# A helical minibinder against a DUF962 domain protein

The target is a DUF962 domain protein from Trichosporonaceae.

Target sequence: MSAQTAPAPVSHQQEHLEKELAFYGSYHSNTMNKIIHFCCIPQIWWSTLIIFGHVFIPEFVNHDLAPYLSARLSVGTLFAIAFQLYYLILDPFIGATYLPVMLIEYFTSAYFVAHPPAWLPWQTAFGPTPSSLPFASAMWVSAWIFQFIGHFVFEGRAPALTENLTQALVTAPFFVHIETLFGVFNWNPTLHKRINNAISKRIVAMNKANREKAAKKAQ

Starting binder sequence: SMEEGLKEIRKLARLDELETQIGYSINYRANLKGDIKDAKVNLAKLIEAGASEGAIMSAREYLMDLQAMLEDVEEDLAALREMYAAVKAQ

The predicted pose of the binder on its target:
């Protein structure tokens, strides 16, 4: 006999997924802030891949596959592989459905490193050789600025970076992707409900802590 | 003016955030109330079946934990509604 009104135990993998997404979601619950992040997070990751693509490890793979698609071995390559593997560890299905997104981001980033299109601005800002690095840097910085604006204006609290920088940076693309699966494709409503409850529990706890802190200061 | 426009945008953004959090809390409250109802039924079944003292204690502790969470949610919802009214009145 057990307390069967408690939810059945979920796998360790699902417990980890829910914990990670509840943490991220507790800082991104506002509709407008979510829209800002949905737009900015792909820009941050794509620009990161371009920036890290300029840190080149030997030219064992350096091929043009199609218009706007290249493959290059670089620090950006290792970064993409590591994150894709981590997403598969979090959830094999969700991670597998993210793979096409990662491949598009990676191959286009490698192309912009190898063949910066003529229409990119500022190609000689960092040196005489035309490069996508100045544009990628500007995109990276501006996308972070907009996300901070989204947090302070629309969420009314500091970005998650103040509590767990690694989780905030790593979880963001995965959260955007799974919200698309939940919202656009209505995938796995039971999991969606569990994650929303975990987000709510975390928000309630954070709000309670803030009220207690404010009451202590007023004394 | 630009300063007045920024103030209005921030007010509307704050109201939207509060509405979103209120919505999350209302949904969570409903889920907790359902879980509490189920936990009460399970506890009653365990007692009727003569389950072990440890199983009954575990079910009772689970029910008490849910009730404590519901209290926290009710407190949060009241605070959020109060803040919403205050911001709207600005």
């Amino acid at each position: 006999m057990s307390a069967q009104t408690a939810p059945a135990p979920v796998s360790h993998q699902q417990e980890h997924l829910e914990k990670e997404l509840a943490f991220y979601g507790s800082y991104h619950s506002n509709t407008m802030n979510k829209i800002i992040h949905f737009c900015c997070i792909p820009q941050i990751w794509w620009s990161t891949l371009i920036i890290f693509g300029h840190v080149f490890i030997p030219e064992f793979v350096n091929h043009d596959l199609a218009p706007y698609l290249s493959a290059r071995l670089s620090v950006g390559t290792l970064f993409a592989i590591a994150f894709q593997l981590y997403y598969l560890i979090l959830d094999p299905f969700i991670g597998a459905t993210y793979l096409p997104v990662m491949l598009i981001e990676y191959f286009t980033s490698a192309y912009f490193v190898a063949h910066p299109p003529a229409w990119l601005p500022w190609q000689t800002a960092f040196g005489p050789t035309p490069s996508s690095l100045p544009f990628a840097s500007a995109m990276w910085v501006s996308a972070w600025i907009f996300q901070f604006i989204g947090h302070f204006v629309f969420e009314g609290r500091a970005p998650a970076l103040t509590e767990n920088l690694t989780q905030a940076l790593v979880t963001a693309p995965f959260f955007v992707h799974i919200e698309t699966l939940f919202g656009v494709f209505n995938w796995n409503p039971t999991l969606h409900k569990r994650i929303n409850n975990a987000i709510s529990k975390r928000i309630v706890a954070m709000n309670k802590a803030n009220r207690e802190k404010a009451a202590k200061k007023a004394q | 003016s630009m300063e007045e426009g920024l103030k209005e945008i921030r007010k509307l953004a704050r109201l939207d955030e509060l509405e979103t959090q209120i919505g999350y809390s209302i949904n969570y409250r409903a889920n907790l109330k359902g879980d509490i109802k189920d936990a009460k039924v399970n506890l009653a079944k365990l007692i009727e079946a003569g389950a072990s003292e440890g199983a009954i204690m575990s079910a009772r502790e689970y029910l008490m934990d849910l009730q404590a969470m519901l209290e926290d949610v009710e407190e949060d919802l009241a605070a959020l509604r109060e803040m919403y009214a205050a911001v709207k009145a600005q």

All structures and binding effects described here are computed predictions, and none has been measured.

## Both binder helices along target Asn207

The L46F+D76E+A79S mutant, built from the starting design, is predicted to be the weaker binder. On binder helix 1, Phe46 gains contact with target Ala3 and Thr5. On helix 2, Glu76 keeps the aspartate's hydrogen bond to target Asn207 and salt bridge to Arg211, and Ser79 still rests on Arg211. Binder Glu75 loses its own salt bridge to that arginine, but the contacts offer no clear culprit. The starting design remains the incumbent.

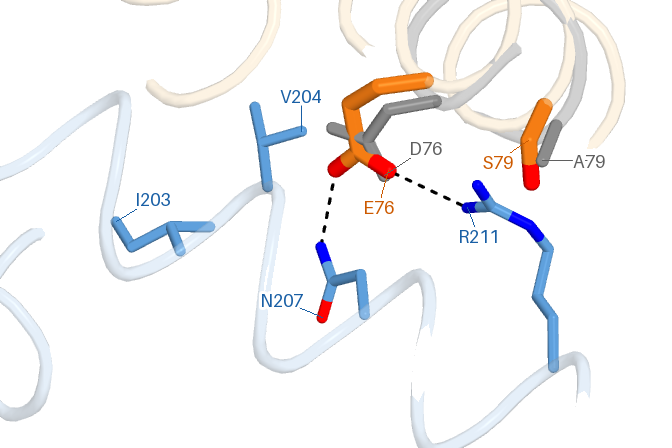
D76E and A79S near target Val204, Asn207 and Arg211, with old side chains gray, new ones orange and target residues blue. These views use one predicted model apiece and draw its polar contacts as dashes; only those that persist from model to model count as bonds in the text.

D16N+E17I+Q21H makes the binder stickier toward the target in the model. Asn16 and His21 preserve the hydrogen bonds to target Asn30 and Asn207, respectively. Binder Glu17 had a salt bridge to target Arg157 but lay close to the like-charged Glu155; Ile17 instead packs against Phe154 and Glu155. Relief of that repulsion may help, although no substitution is tested alone. This mutant becomes the incumbent.

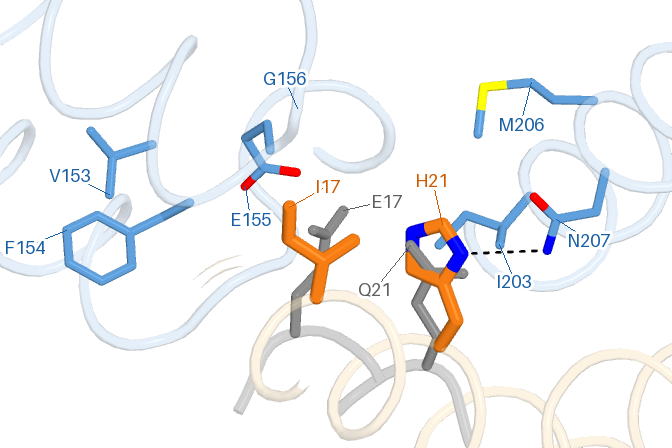
E17I and Q21H with target Phe154, Glu155, Ile203 and Asn207.

S58P+Y62I+D72S, all in helix 2, is expected to leave affinity about the same. Position 58 makes no steady target contact with either residue. Ile62 gives up the tyrosine's packing on target Thr5, Ala6 and Pro7, and Ser72 loses the salt bridge to target Lys208. These contacts appear dispensable, and the incumbent stands.

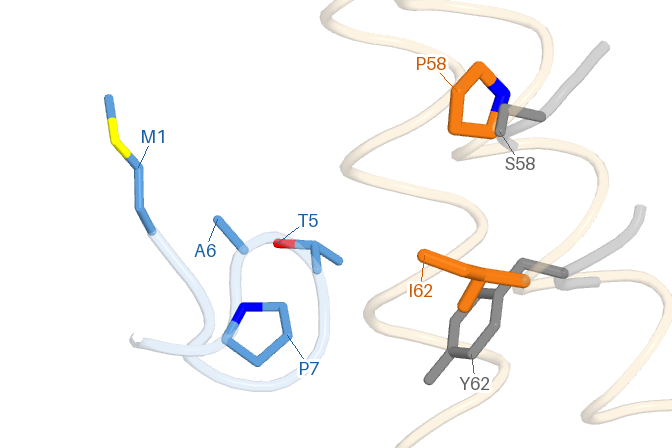
Y62I and S58P, shown with target Thr5, Ala6 and Pro7.

The D76F mutant is predicted to bind far more weakly than the incumbent. The ring lies against target Ile203, Val204 and Asn207, but cannot reproduce the aspartate's bonds to Asn207 and Arg211. Binder His21 also loses its hydrogen bond to target Asn207. Added hydrophobic contact seems a poor exchange for this polar network, and Asp76 stays.

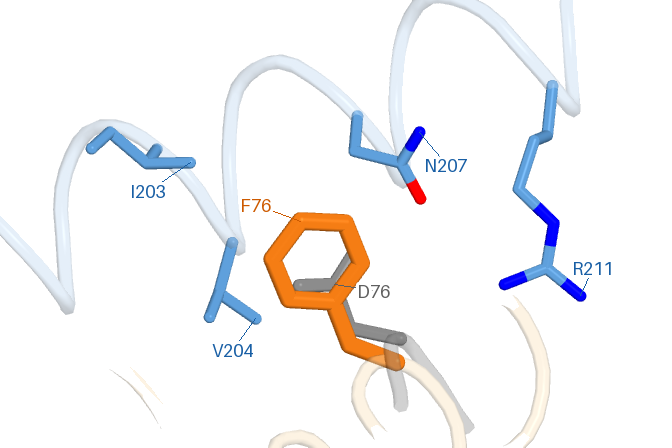
D76F beside target Ile203, Val204, Asn207 and Arg211.

## The helix 1 face and its helix 2 neighbours

I17M+Y24S+Y62S renders the modelled binder much less sticky and is dropped. Binder Tyr24 spanned target Ser29, Ile199 and Ile203, with a backbone hydrogen bond to Ser200, whereas Ser24 only grazes Ser200. Met17 loses target Phe154, Ser62 makes no steady contact, and the pose shifts. Since the Tyr62 contacts were lost earlier with little effect, the missing ring at 24 is a plausible, though unisolated, cause.

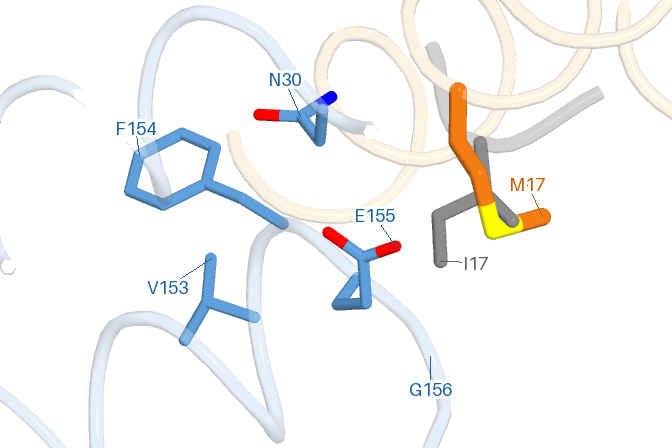
I17M next to target Phe154 and Glu155.

D72S alone is expected to leave affinity essentially intact. The salt bridge to target Lys208 gives way to a glancing contact with Val204, and binder Glu75 again parts from target Arg211. Such ion pairs may gain little over interacting with water. The incumbent is unchanged.

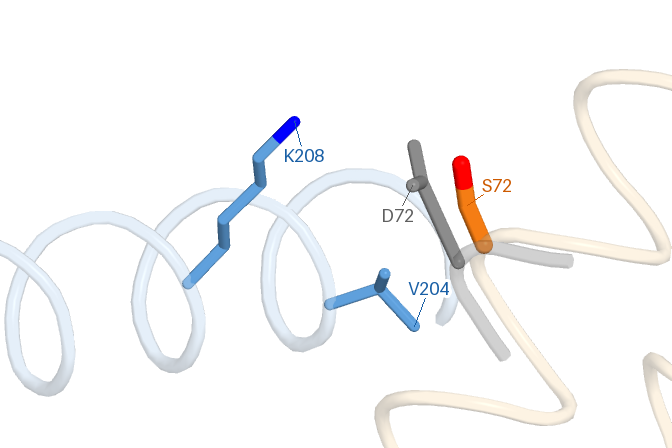
D72S with target Val204 and Lys208.

Built from the same incumbent, the D76W mutant is predicted to be by far the weaker binder. It yields no reliable pose, so its contacts cannot be read. As with phenylalanine, a bulky ring probably suits the site between target Asn207 and Arg211 poorly. Asp76 is retained.

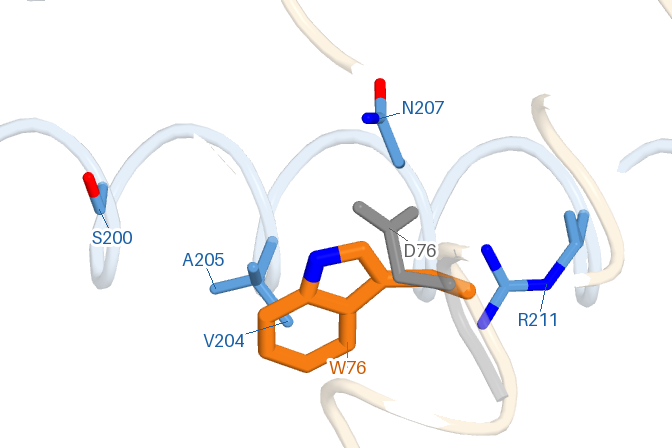
D76W laid onto the earlier design's pose, near target Val204, Asn207 and Arg211.

With S25F, the binder is computed to be much less sticky. Ser25, on helix 1, only brushes target Val204, while Phe25 presses on Ser200, Ile203 and Val204. Meanwhile binder His21, Met69 and Asp76 lose contacts with target Asn207, Lys201 and Val204, respectively. The ring may wedge its neighbours away from the target helix, and it is not kept.

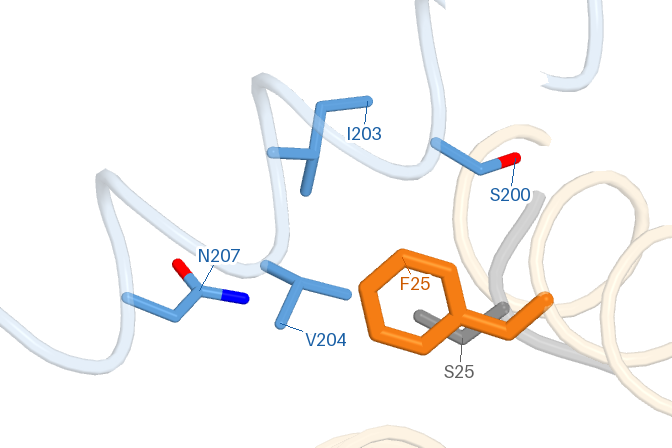
S25F against target Ser200, Ile203 and Val204.

Y24E is expected to lower affinity sharply. The tyrosine's packing on target Ile199 and Ile203 disappears. In a shifted pose, Glu24 hydrogen-bonds to target Ser29 and pairs with Arg157, but also approaches the negative Glu155. The new polar bonds apparently cannot replace an aromatic surface, so the incumbent holds.

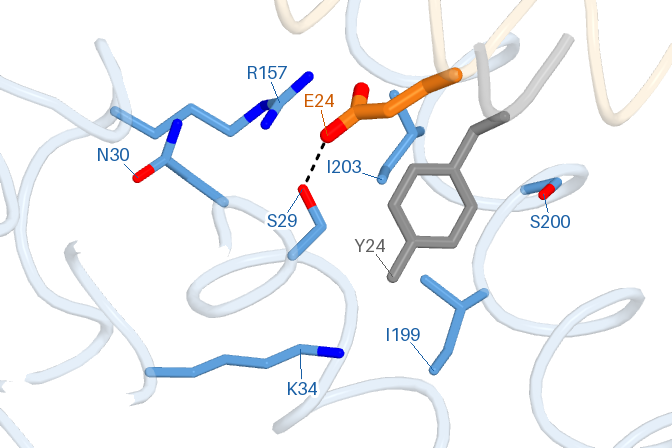
Y24E among target Ser29, Arg157, Ile199 and Ile203.

The S25F+Y62H+E75Q mutant is predicted to bind much more weakly than the incumbent. Phe25 again lies on target Ile203 and Val204. His62 loses the target's N-terminal segment, and Gln75 loses the salt bridge to target Arg211. S25F carries a large penalty by itself and could account for the result. None of these substitutions is adopted.

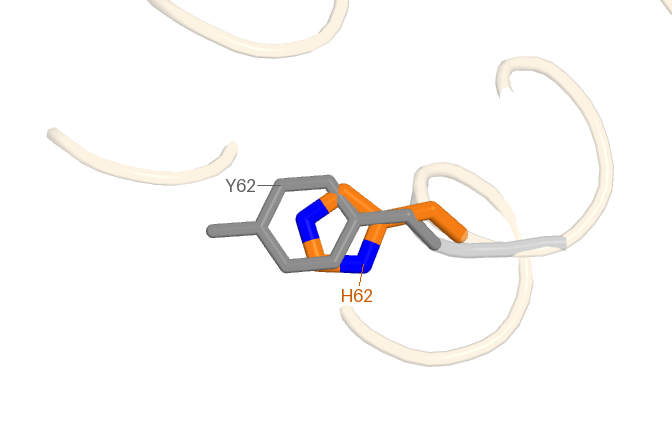
Y62H with the old binder laid onto the new pose, and no target residue near enough to be drawn.

Y24W renders the binder stickier in the prediction. Tryptophan keeps the tyrosine's contacts with target Ser29, Ile199, Ser200 and Ile203, extends to Asn196, and adds a hydrogen bond to the Ser29 backbone. Binder Asp35 also gains a salt bridge to target Lys193. The indole, broad and equipped with an NH donor, seems well matched to this partly hydrophobic, partly polar site. The mutant becomes the incumbent.

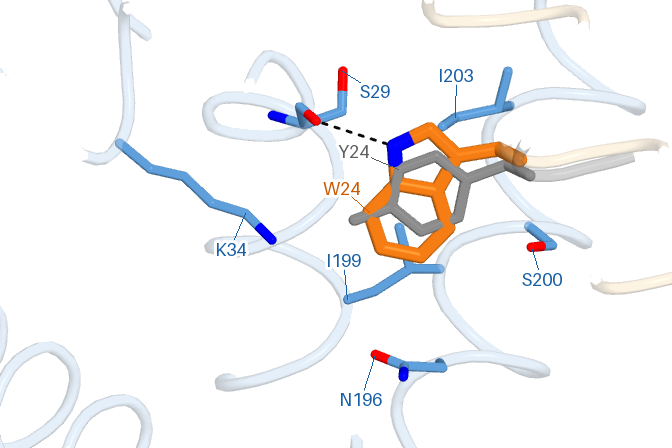
Y24W with target Ser29, Asn196, Ile199, Ser200 and Ile203.

## Flanking positions on both helices

Y28W+N31D+N42W, all in helix 1, is expected to reduce affinity greatly. Tyr28 lay along target Asn197, Ser200 and Lys201; Trp28 moves toward Lys193 and Arg194. Asp31 trades a hydrogen bond to target Asn197 for a salt bridge to Lys193, and Trp42 moves from target Thr5 to Ala3 and Gln4. The pose shifts, and binder Thr20 and His21 lose their hydrogen bonds. The blame cannot be divided, and the incumbent stays.

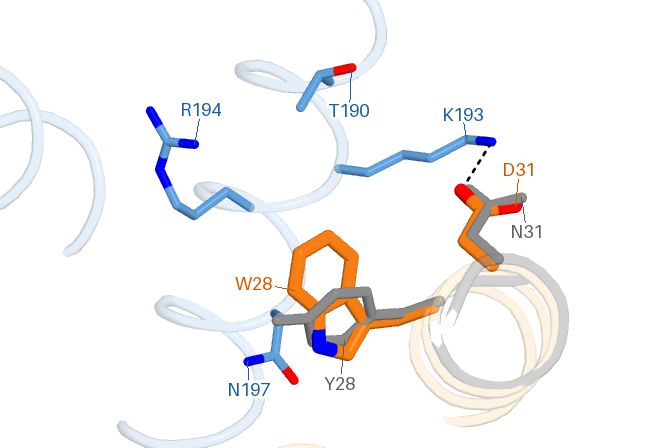
Y28W and N31D near target Lys193, Arg194 and Asn197, with the old binder laid onto the new pose.

The D76T mutant is predicted to be a weaker binder than the incumbent. Threonine packs on target Val204 and Asn207 and hydrogen-bonds to Arg211, but lacks the salt bridge and the bond to Asn207. A small polar residue seems to cost less than a ring, yet a short carboxylate still fits best. Asp76 remains.

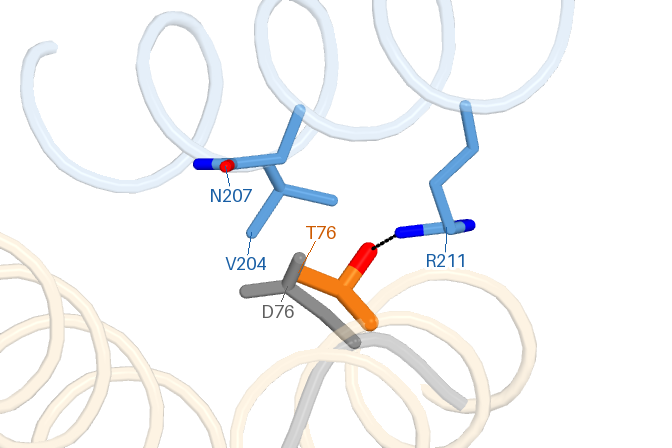
D76T with target Val204, Asn207 and Arg211.

E75F leaves the modelled binder about as sticky as before. A ring resting on target Arg211 replaces the salt bridge to it. Unlike its neighbour at 76, binder position 75 appears not to need a charge. The incumbent is retained.

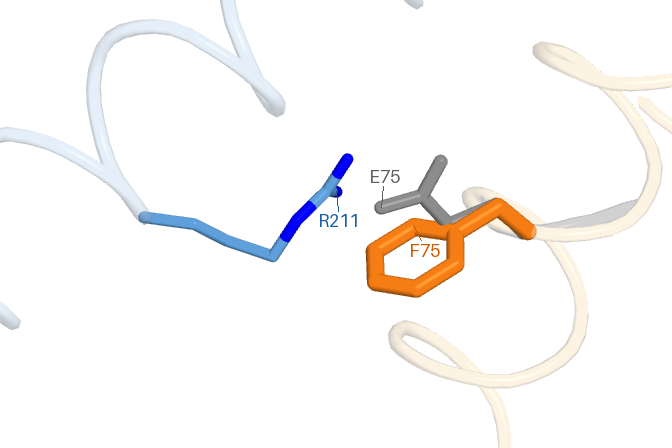
E75F beside target Arg211.

A13L+T20Q+D35E is expected to lower affinity substantially and is set aside. Leu13 gains packing on target Val153 and Phe154. Thr20 sat against target Ser29 and hydrogen-bonded to Asn30, whereas the longer Gln20 bonds to Thr31. Glu35 loses the salt bridge to target Lys193. Binder His21 and Trp24 also lose their bonds to target Asn207 and Ser200, suggesting that the combination unseats the middle of helix 1.

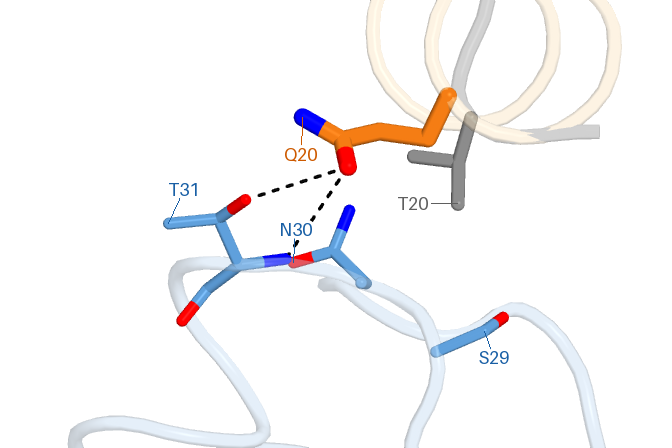
T20Q with target Ser29, Asn30 and Thr31.

The T20V+H21I+Y62R mutant is predicted to bind far more weakly, and the incumbent stands. No dependable pose emerges. Valine and isoleucine cannot make the side-chain hydrogen bonds that Thr20 and His21 form with target Asn30 and Asn207. That is a reasonable explanation, but a contribution from binder Arg62 cannot be excluded.

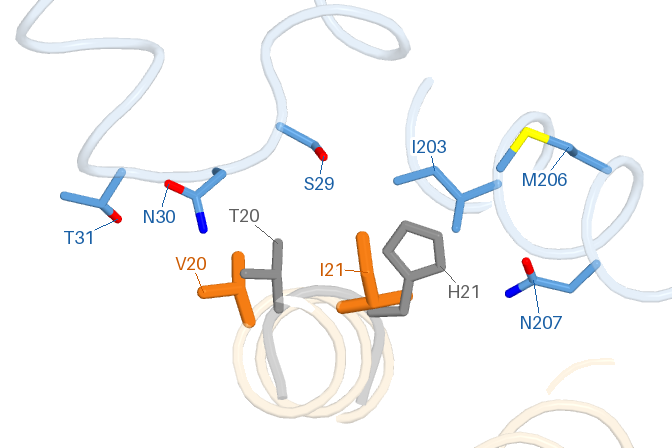
H21I and T20V laid onto the earlier design's pose, near target Ser29, Asn30, Ile203 and Asn207.

A13V+Y28F+D35R makes the binder much less sticky in the model. The binder adopts a different pose, in which Val13 has no steady contact and Phe28 leaves target Asn197 and Lys201 for Ile203 and Val204. Arg35 bonds to target Ser200 instead of pairing with Lys193. Charge reversal beside that lysine may contribute, as may loss of the tyrosine hydroxyl, but neither is isolated. The mutant is not carried forward.

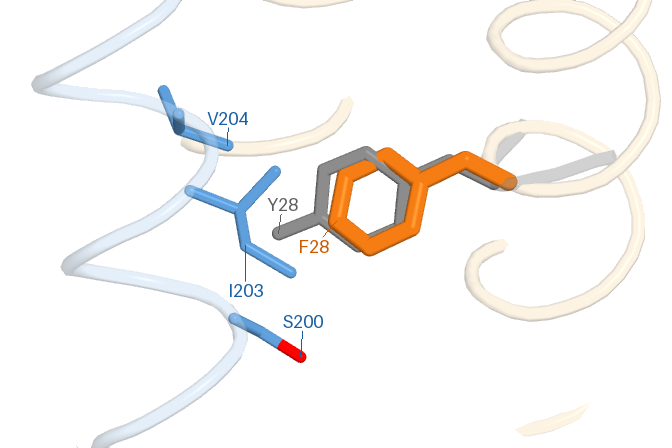
Y28F near target Ser200, Ile203 and Val204, with the old binder laid onto the new pose.

## What the target asks of a binder

The best design carries D16N+E17I+Q21H+Y24W. It has a confidently modelled interface and is predicted to bind far better than the starting design.

Final binder sequence: SMEEGLKEIRKLARLNILETHIGWSINYRANLKGDIKDAKVNLAKLIEAGASEGAIMSAREYLMDLQAMLEDVEEDLAALREMYAAVKAQ

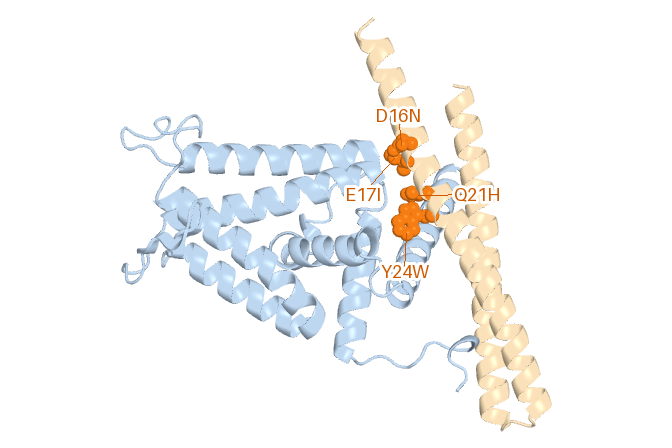
The final complex, with the target pale blue, the binder pale orange and side chains that differ from the start as orange spheres.

The clearest preferences lie at binder positions 24 and 76. The predictions favor a large aromatic at 24, best of all tryptophan, spanning target Ser29, Ile199 and Ile203. At 76 they favor aspartate, bonded to target Asn207 and Arg211. Position 25, facing target Val204, does better with serine than with a bulky ring.

Evidence from combined substitutions is less direct. It favors an uncharged, hydrophobic residue at binder position 17 beside target Glu155, and hydrogen-bonding residues at 16, 20 and 21 facing target Asn30 and Asn207. It also supports keeping binder Tyr28, Asn31 and Asp35 along the target helix from Lys193 to Lys201. Binder positions 72 and 75, and probably 62, are more forgiving.

The predictions argue against an acid at 24, rings at 25 or 76, and new contacts gained at the expense of the central hydrogen bonds.